# Mutating a minibinder against Holdemania MinC

The target is the septum site-determining protein MinC from Holdemania.

Target sequence: MGTVKIIGQNSGLTIRMDCRQWQDQAVELEAKLRLLKTRDGHPAEVFFDSDPGAERLKQLFEILQATGCVCRGLYIQKKPEVPGNLTVIREPLRAGEPIQLEGAAVLLHDVRQPIQIEMRGSGPLIVLGTVAGQIRLLDPACQLIAMGLDHARVKISDSDWQNLTNFAKVCVYYENQRCMSLSLKEEEVWQG

Starting binder sequence: NDYYSPSQEEIEMLKNGKSLGEVYKYRQEKYIKMGSIARHFGTVDQLLFLISQIEESDEYSEKDRNIIVSGIKDFRAELKKIVEKSEDDN

This is the structural model for those sequences.
Amino acid sequence: MGTVKIIGQNSGLTIRMDCRQWQDQAVELEAKLRLLKTRDGHPAEVFFDSDPGAERLKQLFEILQATGCVCRGLYIQKKPEVPGNLTVIREPLRAGEPIQLEGAAVLLHDVRQPIQIEMRGSGPLIVLGTVAGQIRLLDPACQLIAMGLDHARVKISDSDWQNLTNFAKVCVYYENQRCMSLSLKEEEVWQG
Amino acid sequence: NDYYSPSQEEIEMLKNGKSLGEVYKYRQEKYIKMGSIARHFGTVDQLLFLISQIEESDEYSEKDRNIIVSGIKDFRAELKKIVEKSEDDN
Repeated sequence: MGTVKIIGQNSGLTIRMDCRQWQDQAVELEAKLRLLKTRDGHPAEVFFDSDPGAERLKQLFEILQATGCVCRGLYIQKKPEVPGNLTVIREPLRAGEPIQLEGAAVLLHDVRQPIQIEMRGSGPLIVLGTVAGQIRLLDPACQLIAMGLDHARVKISDSDWQNLTNFAKVCVYYENQRCMSLSLKEEEVWQG
Repeated sequence: NDYYSPSQEEIEMLKNGKSLGEVYKYRQEKYIKMGSIARHFGTVDQLLFLISQIEESDEYSEKDRNIIVSGIKDFRAELKKIVEKSEDDN
């Protein structure tokens, strides 16, 4: 199903194009943008699942111009591999057998010791809390995003288990057979 | 910050007769080849996709939806700032 996706955010529109169904999506995009247009110069970012090529980009710019949108960015990025399988666990986690997840997941509570989570698929695994238990991500494309890490044991794909502590919000990802930790600190971006 | 802020290479491409579409293609391909930046743009987009799924779903109470969406938006905003800072360093 190649329906074009348009999402309104505070920063403007986000448009996702499926290059395998370009002609149908270009027609649909123009129709949808004409229905949404309320202000001239509305900013838009466009994401493609593969390189559209110069002629398709020209067509895209013509559509954006005709509908009053201003392109703020063009990106090639694969659509997430998760086939719409999103698991949201709203209840506090309990110790027991390892929690098995697949696809993408959002956990609303801390992952405390001795909780164990094993995740298949490309993720991400999002924890709206602190991680202190065990996290095993089987796919090297899967990332852990959390409010903090408190001696969390993390393994991604073929990495070693690593003990990670980070009091800031964090993105943990796989690179060169290691778990890498990227601190999402407001301080580093505030003053330019 | 206007719609176009061409680099020195992109200006030279335009002076040498490249079309605007060709310059955009060059810019996009350059960003794809920037490994870490491309990875983090991927994550920023995944988070936006998840926000959209949750906002469009009937399965959540207003309270739960607000908690989840607010948290993911916060992660996305912080990661996007880091990506933009990395571009300044190049």

All structures and binding outcomes here are computed predictions, not laboratory measurements.

## Step 1

Problem: How do the binder mutations Glu59Tyr and Phe75Asn affect the starting design?

Solution: The variant ranks far lower and is discarded. Originally, the Glu59 backbone hydrogen-bonds to target Arg90, while Phe75 covers target Ile126, Leu128, Ile145, Ala146, Met147 and Lys169. Now no reliable complex is predicted. Polar asparagine probably suits this largely hydrophobic patch poorly, though either mutation could be responsible.

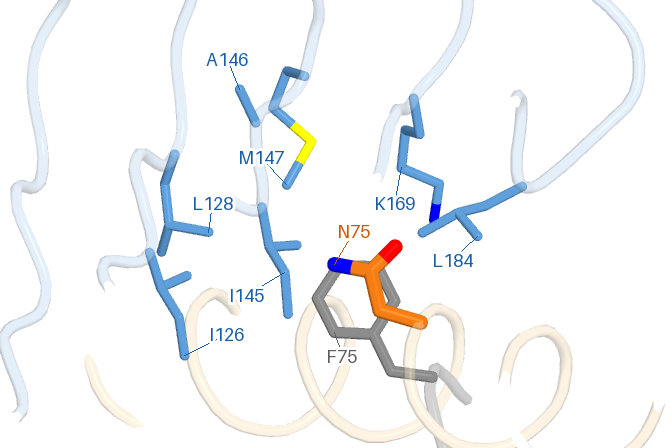
Phe75Asn near target Ile126, Ile145 and Met147, with the old side chain gray, the new one orange and target residues blue. In every panel, a dashed line is a polar contact in that particular model; the description keeps to bonds found in a majority of the models.

## Step 2

Problem: What do Leu20Tyr and Gln28Arg do in binder helix 2?

Solution: The design ranks higher, and both are kept. Neither original residue touches MinC consistently. Tyr20 hydrogen-bonds to target Asp51 and rests against Ile76, while Arg28 hydrogen-bonds to the target's Ala141 backbone. The binder also shifts, bringing its Tyr3 onto the target, so the gain has several possible sources.

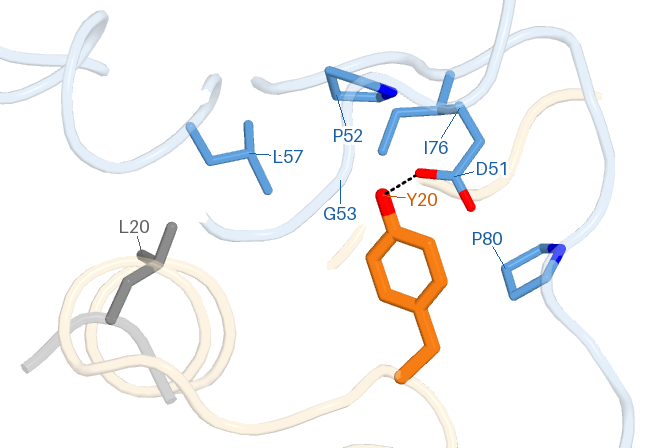
Leu20Tyr near target Asp51 and Ile76, with the old binder overlaid on the new pose.

## Step 3

Problem: How does a binder with Tyr24Phe and Gly71Met compare with the best design so far?

Solution: It is far inferior by the score and cannot be placed reliably. Tyr24 has no lasting target contact, and Gly71, in helix 4, only grazes target Leu128. Methionine may be too bulky there, although its effect is not isolated.

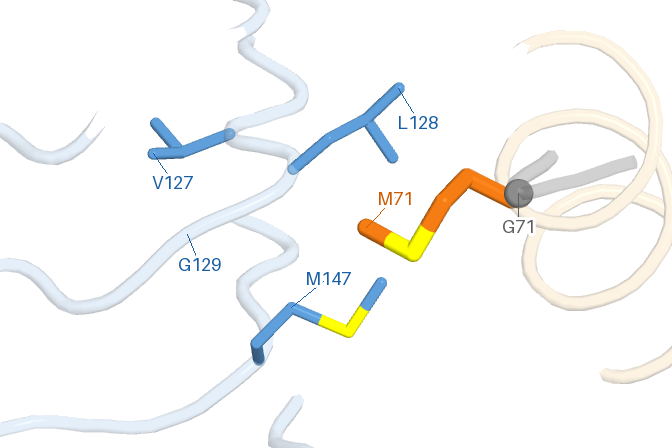
Gly71Met near target Leu128 and Met147, overlaid on the earlier pose.

## Step 4

Problem: What follows from Tyr4Arg and Leu79Thr in the binder?

Solution: The design ranks far lower, with no dependable pose. Beforehand, Tyr4 lies against target Ile76 and pairs with its backbone, while Leu79 touches target Leu184. Both mutations make a packing residue more polar, which may explain the drop.

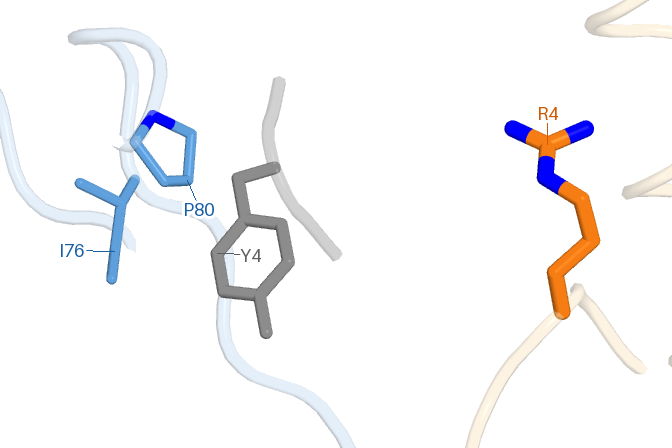
Tyr4Arg near target Ile76 and Pro80, overlaid on the earlier pose.

## Step 5

Problem: Where does a binder carrying Pro6Tyr and Phe75Leu rank?

Solution: About level, so neither is kept. Tyr6 retains proline's contact with target Leu74 and adds a backbone hydrogen bond to it, plausibly because tyrosine has the amide hydrogen that proline lacks. The smaller Leu75 loses target Ile126, Leu128 and Ala146. A gain and a loss may cancel.

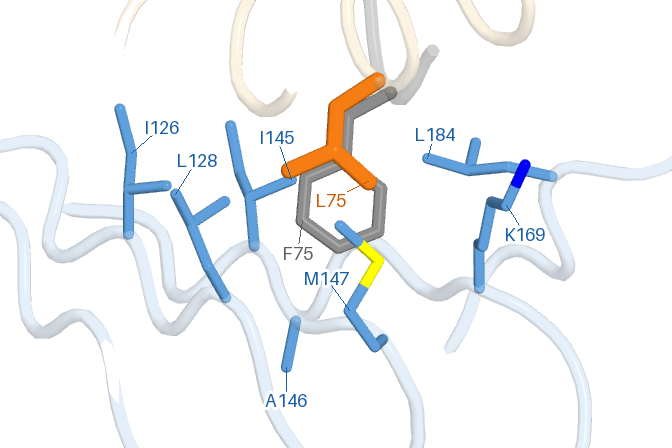
Phe75Leu near target Ile126, Leu128 and Ile145.

## Step 6

Problem: How does the binder respond to Tyr20Met and Ile32Ala?

Solution: Its rank is essentially unchanged, and neither is adopted. Met20 trades the hydrogen bond to target Asp51 for nonpolar contacts including Phe48, Leu57 and Leu74. Binder position 32 has no regular partner either way. The salt bridge from binder Asp64 to target Arg90 also disappears.

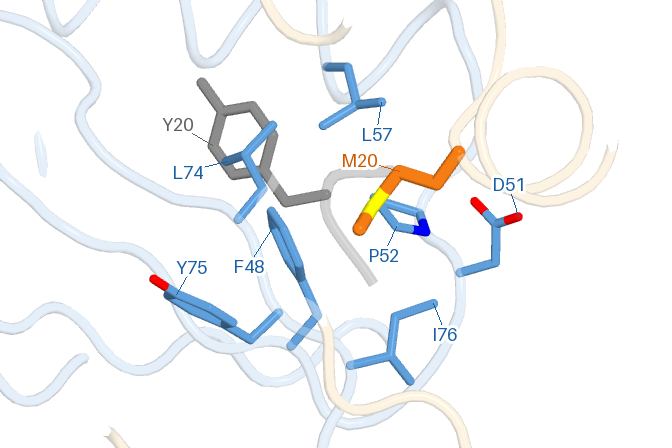
Tyr20Met near target Phe48, Asp51 and Leu57, with the old binder overlaid on the new pose.

## Step 7

Problem: What is the effect of Ile54Leu with Asp64Gly?

Solution: This binder is far inferior by the score, and its placement is uncertain. Before mutation, Ile54 touches target Leu86 and Asp64 pairs with target Arg90. Step 6 loses that salt bridge without a net cost, so glycine loosening helix 4, or leucine's different shape, may contribute.

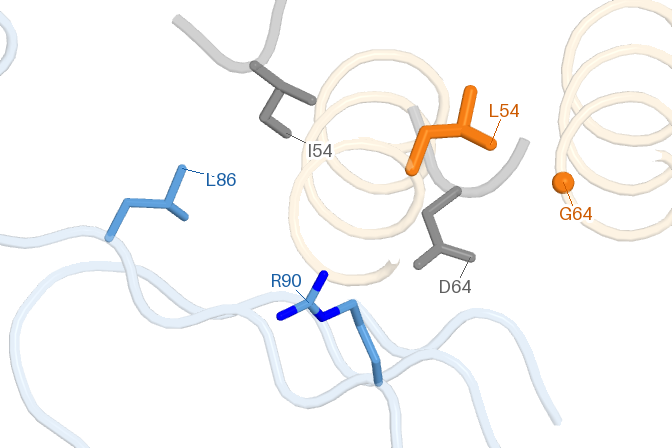
Asp64Gly and Ile54Leu near target Arg90 and Leu86, overlaid on the earlier pose.

## Step 8

Problem: How does the binder fare with Tyr26Phe and Leu50Phe?

Solution: It is superior by the score and becomes the best design so far. Position 26 stays off the interface. Phe50, in helix 3, meets the same target residues as leucine (Leu86, Ala104 and Pro124), perhaps filling this nonpolar patch more fully. Nearby, binder Gln53 gains a hydrogen bond to the target's Leu86 backbone.

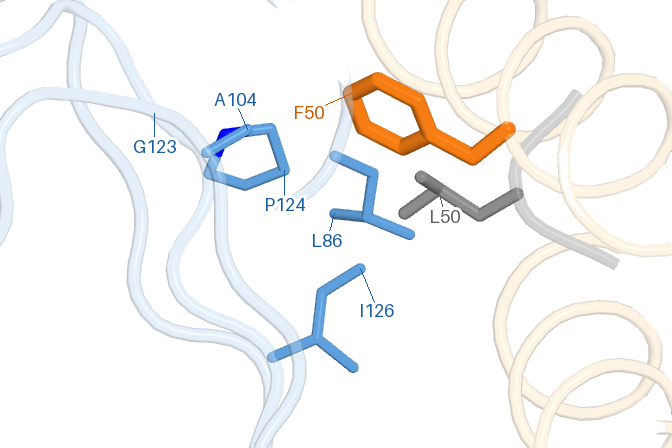
Leu50Phe near target Leu86, Ala104 and Pro124.

## Step 9

Problem: What happens when the binder combines Tyr20Met with Lys81Ser?

Solution: The rank holds roughly steady, and neither is retained. Met20 merely brushes target Asp51 and Ile76, which tyrosine engages, and Ser81 loses a faint contact with target Glu186. A new salt bridge between binder Glu78 and target Lys169 may compensate.

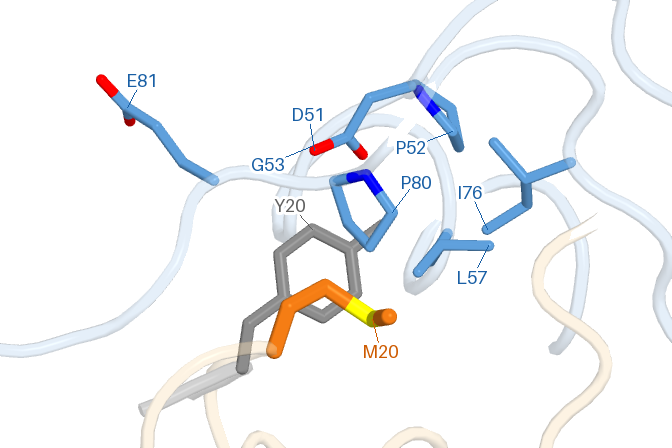
Tyr20Met near target Asp51, Ile76 and Glu81.

## Step 10

Problem: Do Leu14Val and Arg39Lys change the binder's standing?

Solution: Yes, it ranks lower. The shorter Val14 gives up glancing contacts with target Phe61 and Leu74. Lys39 preserves arginine's hydrogen bond to the target's Tyr174 backbone and adds contact with Tyr173. The binder shifts and its Tyr3 loses contacts, but no single cause stands out.

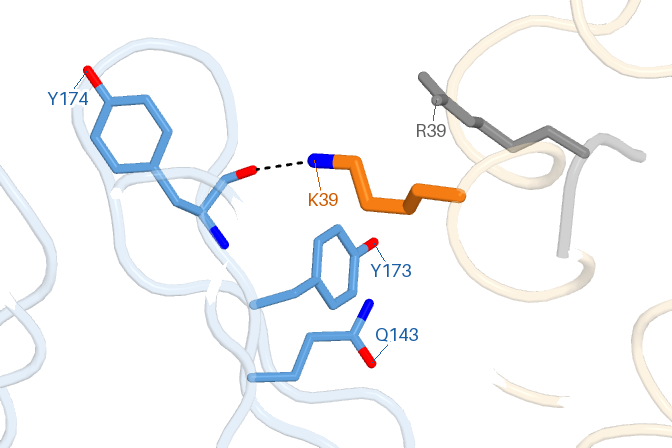
Arg39Lys near target Tyr173 and Tyr174, with the old binder overlaid on the new pose.

## Step 11

Problem: What do Gly35Glu and Phe75Leu do together?

Solution: They leave the binder inferior by the score. Loop position 35 engages nothing before or after, while Leu75 again loses target Ile126, Leu128 and Ala146, and the pose moves. Reduced hydrophobic coverage may carry a cost that Pro6Tyr offsets in step 5.

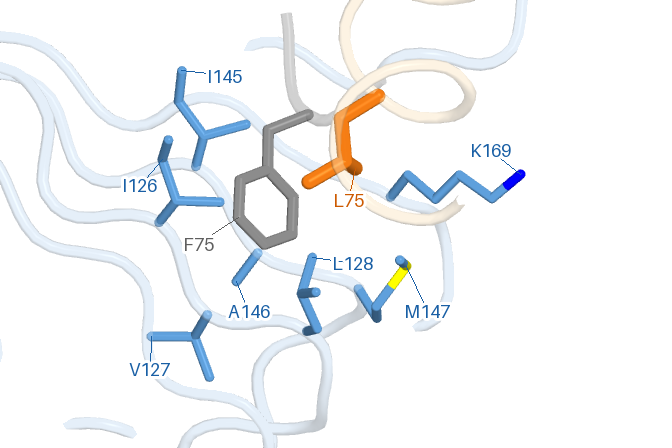
Phe75Leu near target Ile126, Leu128 and Ala146.

## Step 12

Problem: How do Lys15Glu and Ile82Val affect the binder?

Solution: It ranks lower. Glu15 loses lysine's contact with target Phe61, possibly because its shorter, acidic side chain suits an aromatic ring less well. Val82 keeps isoleucine's partners, target Leu182 and Leu184. The pose also shifts, and the two effects cannot be separated.

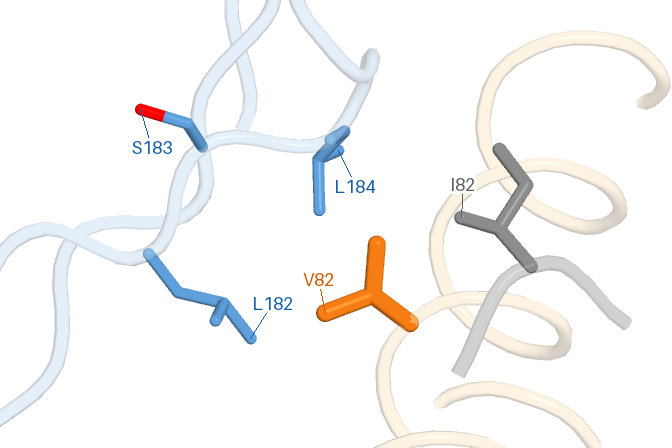
Ile82Val near target Leu182 and Leu184, with the old binder overlaid on the new pose.

## Step 13

Problem: Where do Phe41Glu and Glu78Leu leave the binder?

Solution: It ranks higher, and both carry forward. Position 41 has no consistent target contact either way. Glu78 touches target Leu184 but sits near the similarly charged Glu186, whereas Leu78 lies along target Leu184, Lys185 and Glu186. Exchanging repulsion for packing is a likely explanation, though Phe41Glu may contribute.

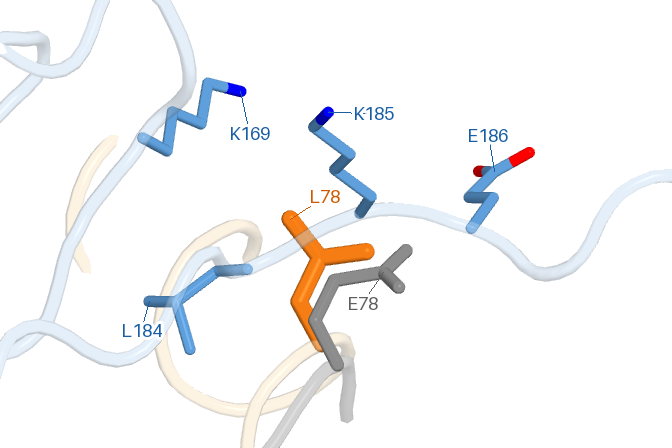
Glu78Leu near target Leu184, Lys185 and Glu186.

## Step 14

Problem: How does a binder with Tyr3Met and Gln53Trp compare with the best design so far?

Solution: It is inferior by the score. Met3 loses tyrosine's contacts with target Phe47, Tyr75, Ile76 and Gln77, and the pose changes. Trp53 touches target Gly84 and Leu86 but lacks glutamine's hydrogen bond to the Leu86 backbone, a loss that extra bulk may not repay.

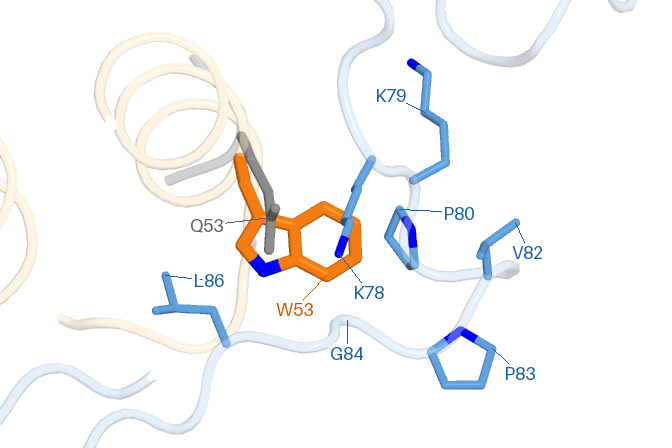
Gln53Trp near target Gly84 and Leu86, with the old binder overlaid on the new pose.

## Step 15

Problem: What comes of Tyr24Gly and Ile32Tyr in binder helix 2?

Solution: The rank barely moves, and neither is kept. Position 24 remains off the interface, and Tyr32 loses isoleucine's contact with target Ala141. Tolerance of glycine at position 24 suggests that Gly71Met is the main problem in step 3.

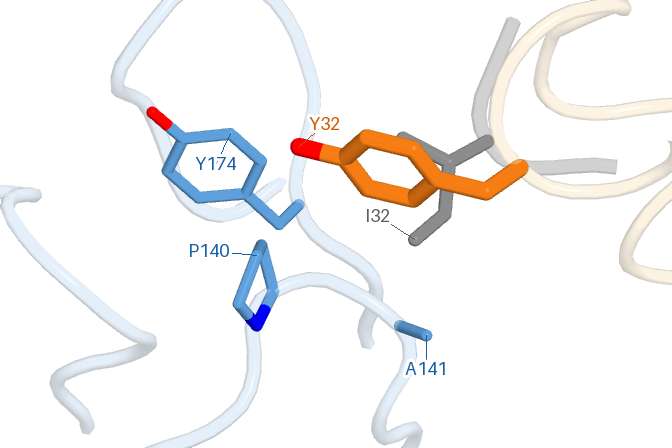
Ile32Tyr near target Pro140, Ala141 and Tyr174.

## Step 16

Problem: How does the binder rank with Arg28Met and Asp74Trp?

Solution: Far lower. Met28 loses a marginal contact with target Ala141. Trp74 replaces the salt bridge to target Lys169 with packing against Lys169, Glu186, Val189 and Trp190, and the binder repositions. The charge pair may suit this site better than a large ring.

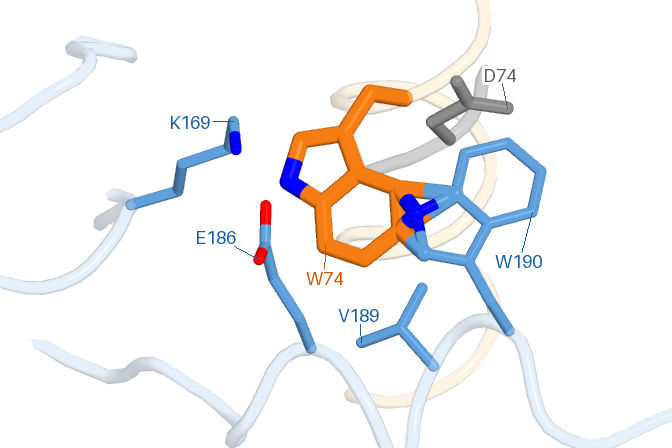
Asp74Trp near target Lys169 and Trp190, with the old binder overlaid on the new pose.

## Step 17

Problem: What results from Tyr3Arg and Tyr20Val in the binder?

Solution: The design is comparable by the score and is not adopted. The pose shifts, and both positions lose their target contacts, including Phe47 for Tyr3 and Asp51 for Tyr20. The contacts do not explain this tolerance, but neither tyrosine appears essential.

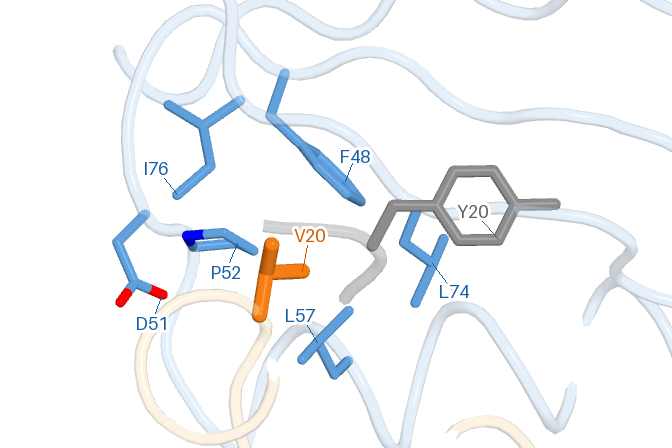
Tyr20Val near target Asp51, Leu57 and Ile76, with the old binder overlaid on the new pose.

## Step 18

Problem: What do Arg39His and Leu78Glu do to the binder?

Solution: It ranks lower. His39 exchanges a hydrogen bond to the target's Tyr174 backbone for bonds to target Gln143 and the Ala141 backbone. Glu78 again places negative charge beside target Glu186, consistent with the repulsion inferred in step 13, although histidine may share the blame.

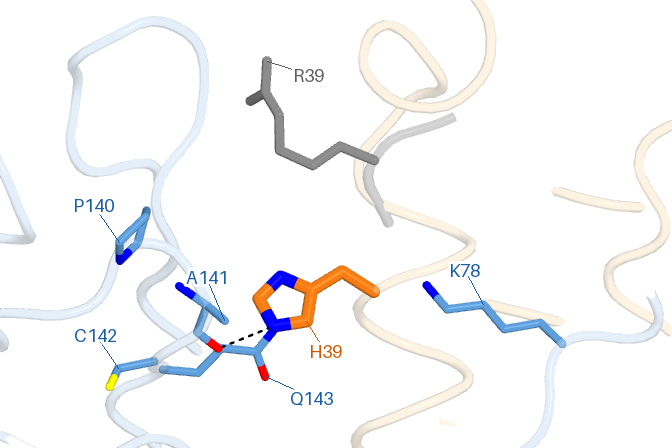
Arg39His near target Ala141 and Gln143, with the old binder overlaid on the new pose.

## What the predictions favor

The overall best design comes from step 13. It carries Leu20Tyr, Tyr26Phe, Gln28Arg, Phe41Glu, Leu50Phe and Glu78Leu, ranks far higher than the start, and has a confidently predicted interface.

Final binder sequence: NDYYSPSQEEIEMLKNGKSYGEVYKFRREKYIKMGSIARHEGTVDQLLFFISQIEESDEYSEKDRNIIVSGIKDFRALLKKIVEKSEDDN

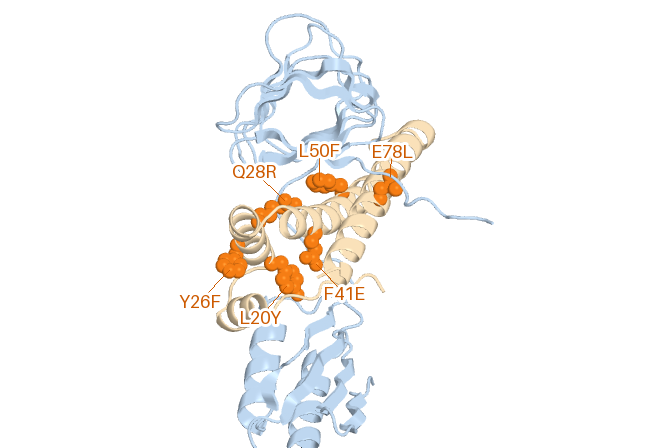
The final complex, with the target pale blue, the binder pale orange and side chains that differ from the start as orange spheres.

The predictions favor hydrophobic packing from binder helices 3 and 4: phenylalanine at 75 over target Ile126, Leu128 and Ile145, phenylalanine at 50 against target Leu86 and Pro124, and aliphatic side chains at 78, 79 and 82 around target Leu184. Polar contacts complement these, joining binder Asp74 to target Lys169, binder Asp64 to target Arg90, and binder Gln53 to the target's Leu86 backbone. Binder positions 20 and 32 appear more forgiving.

Because the mutations come in pairs, individual preferences remain inferences. The predictions favor keeping the binder's Tyr4 and avoiding a small polar residue at its position 75 or 79, bulk at 71 or 74, glycine at 64, and negative charge at 78.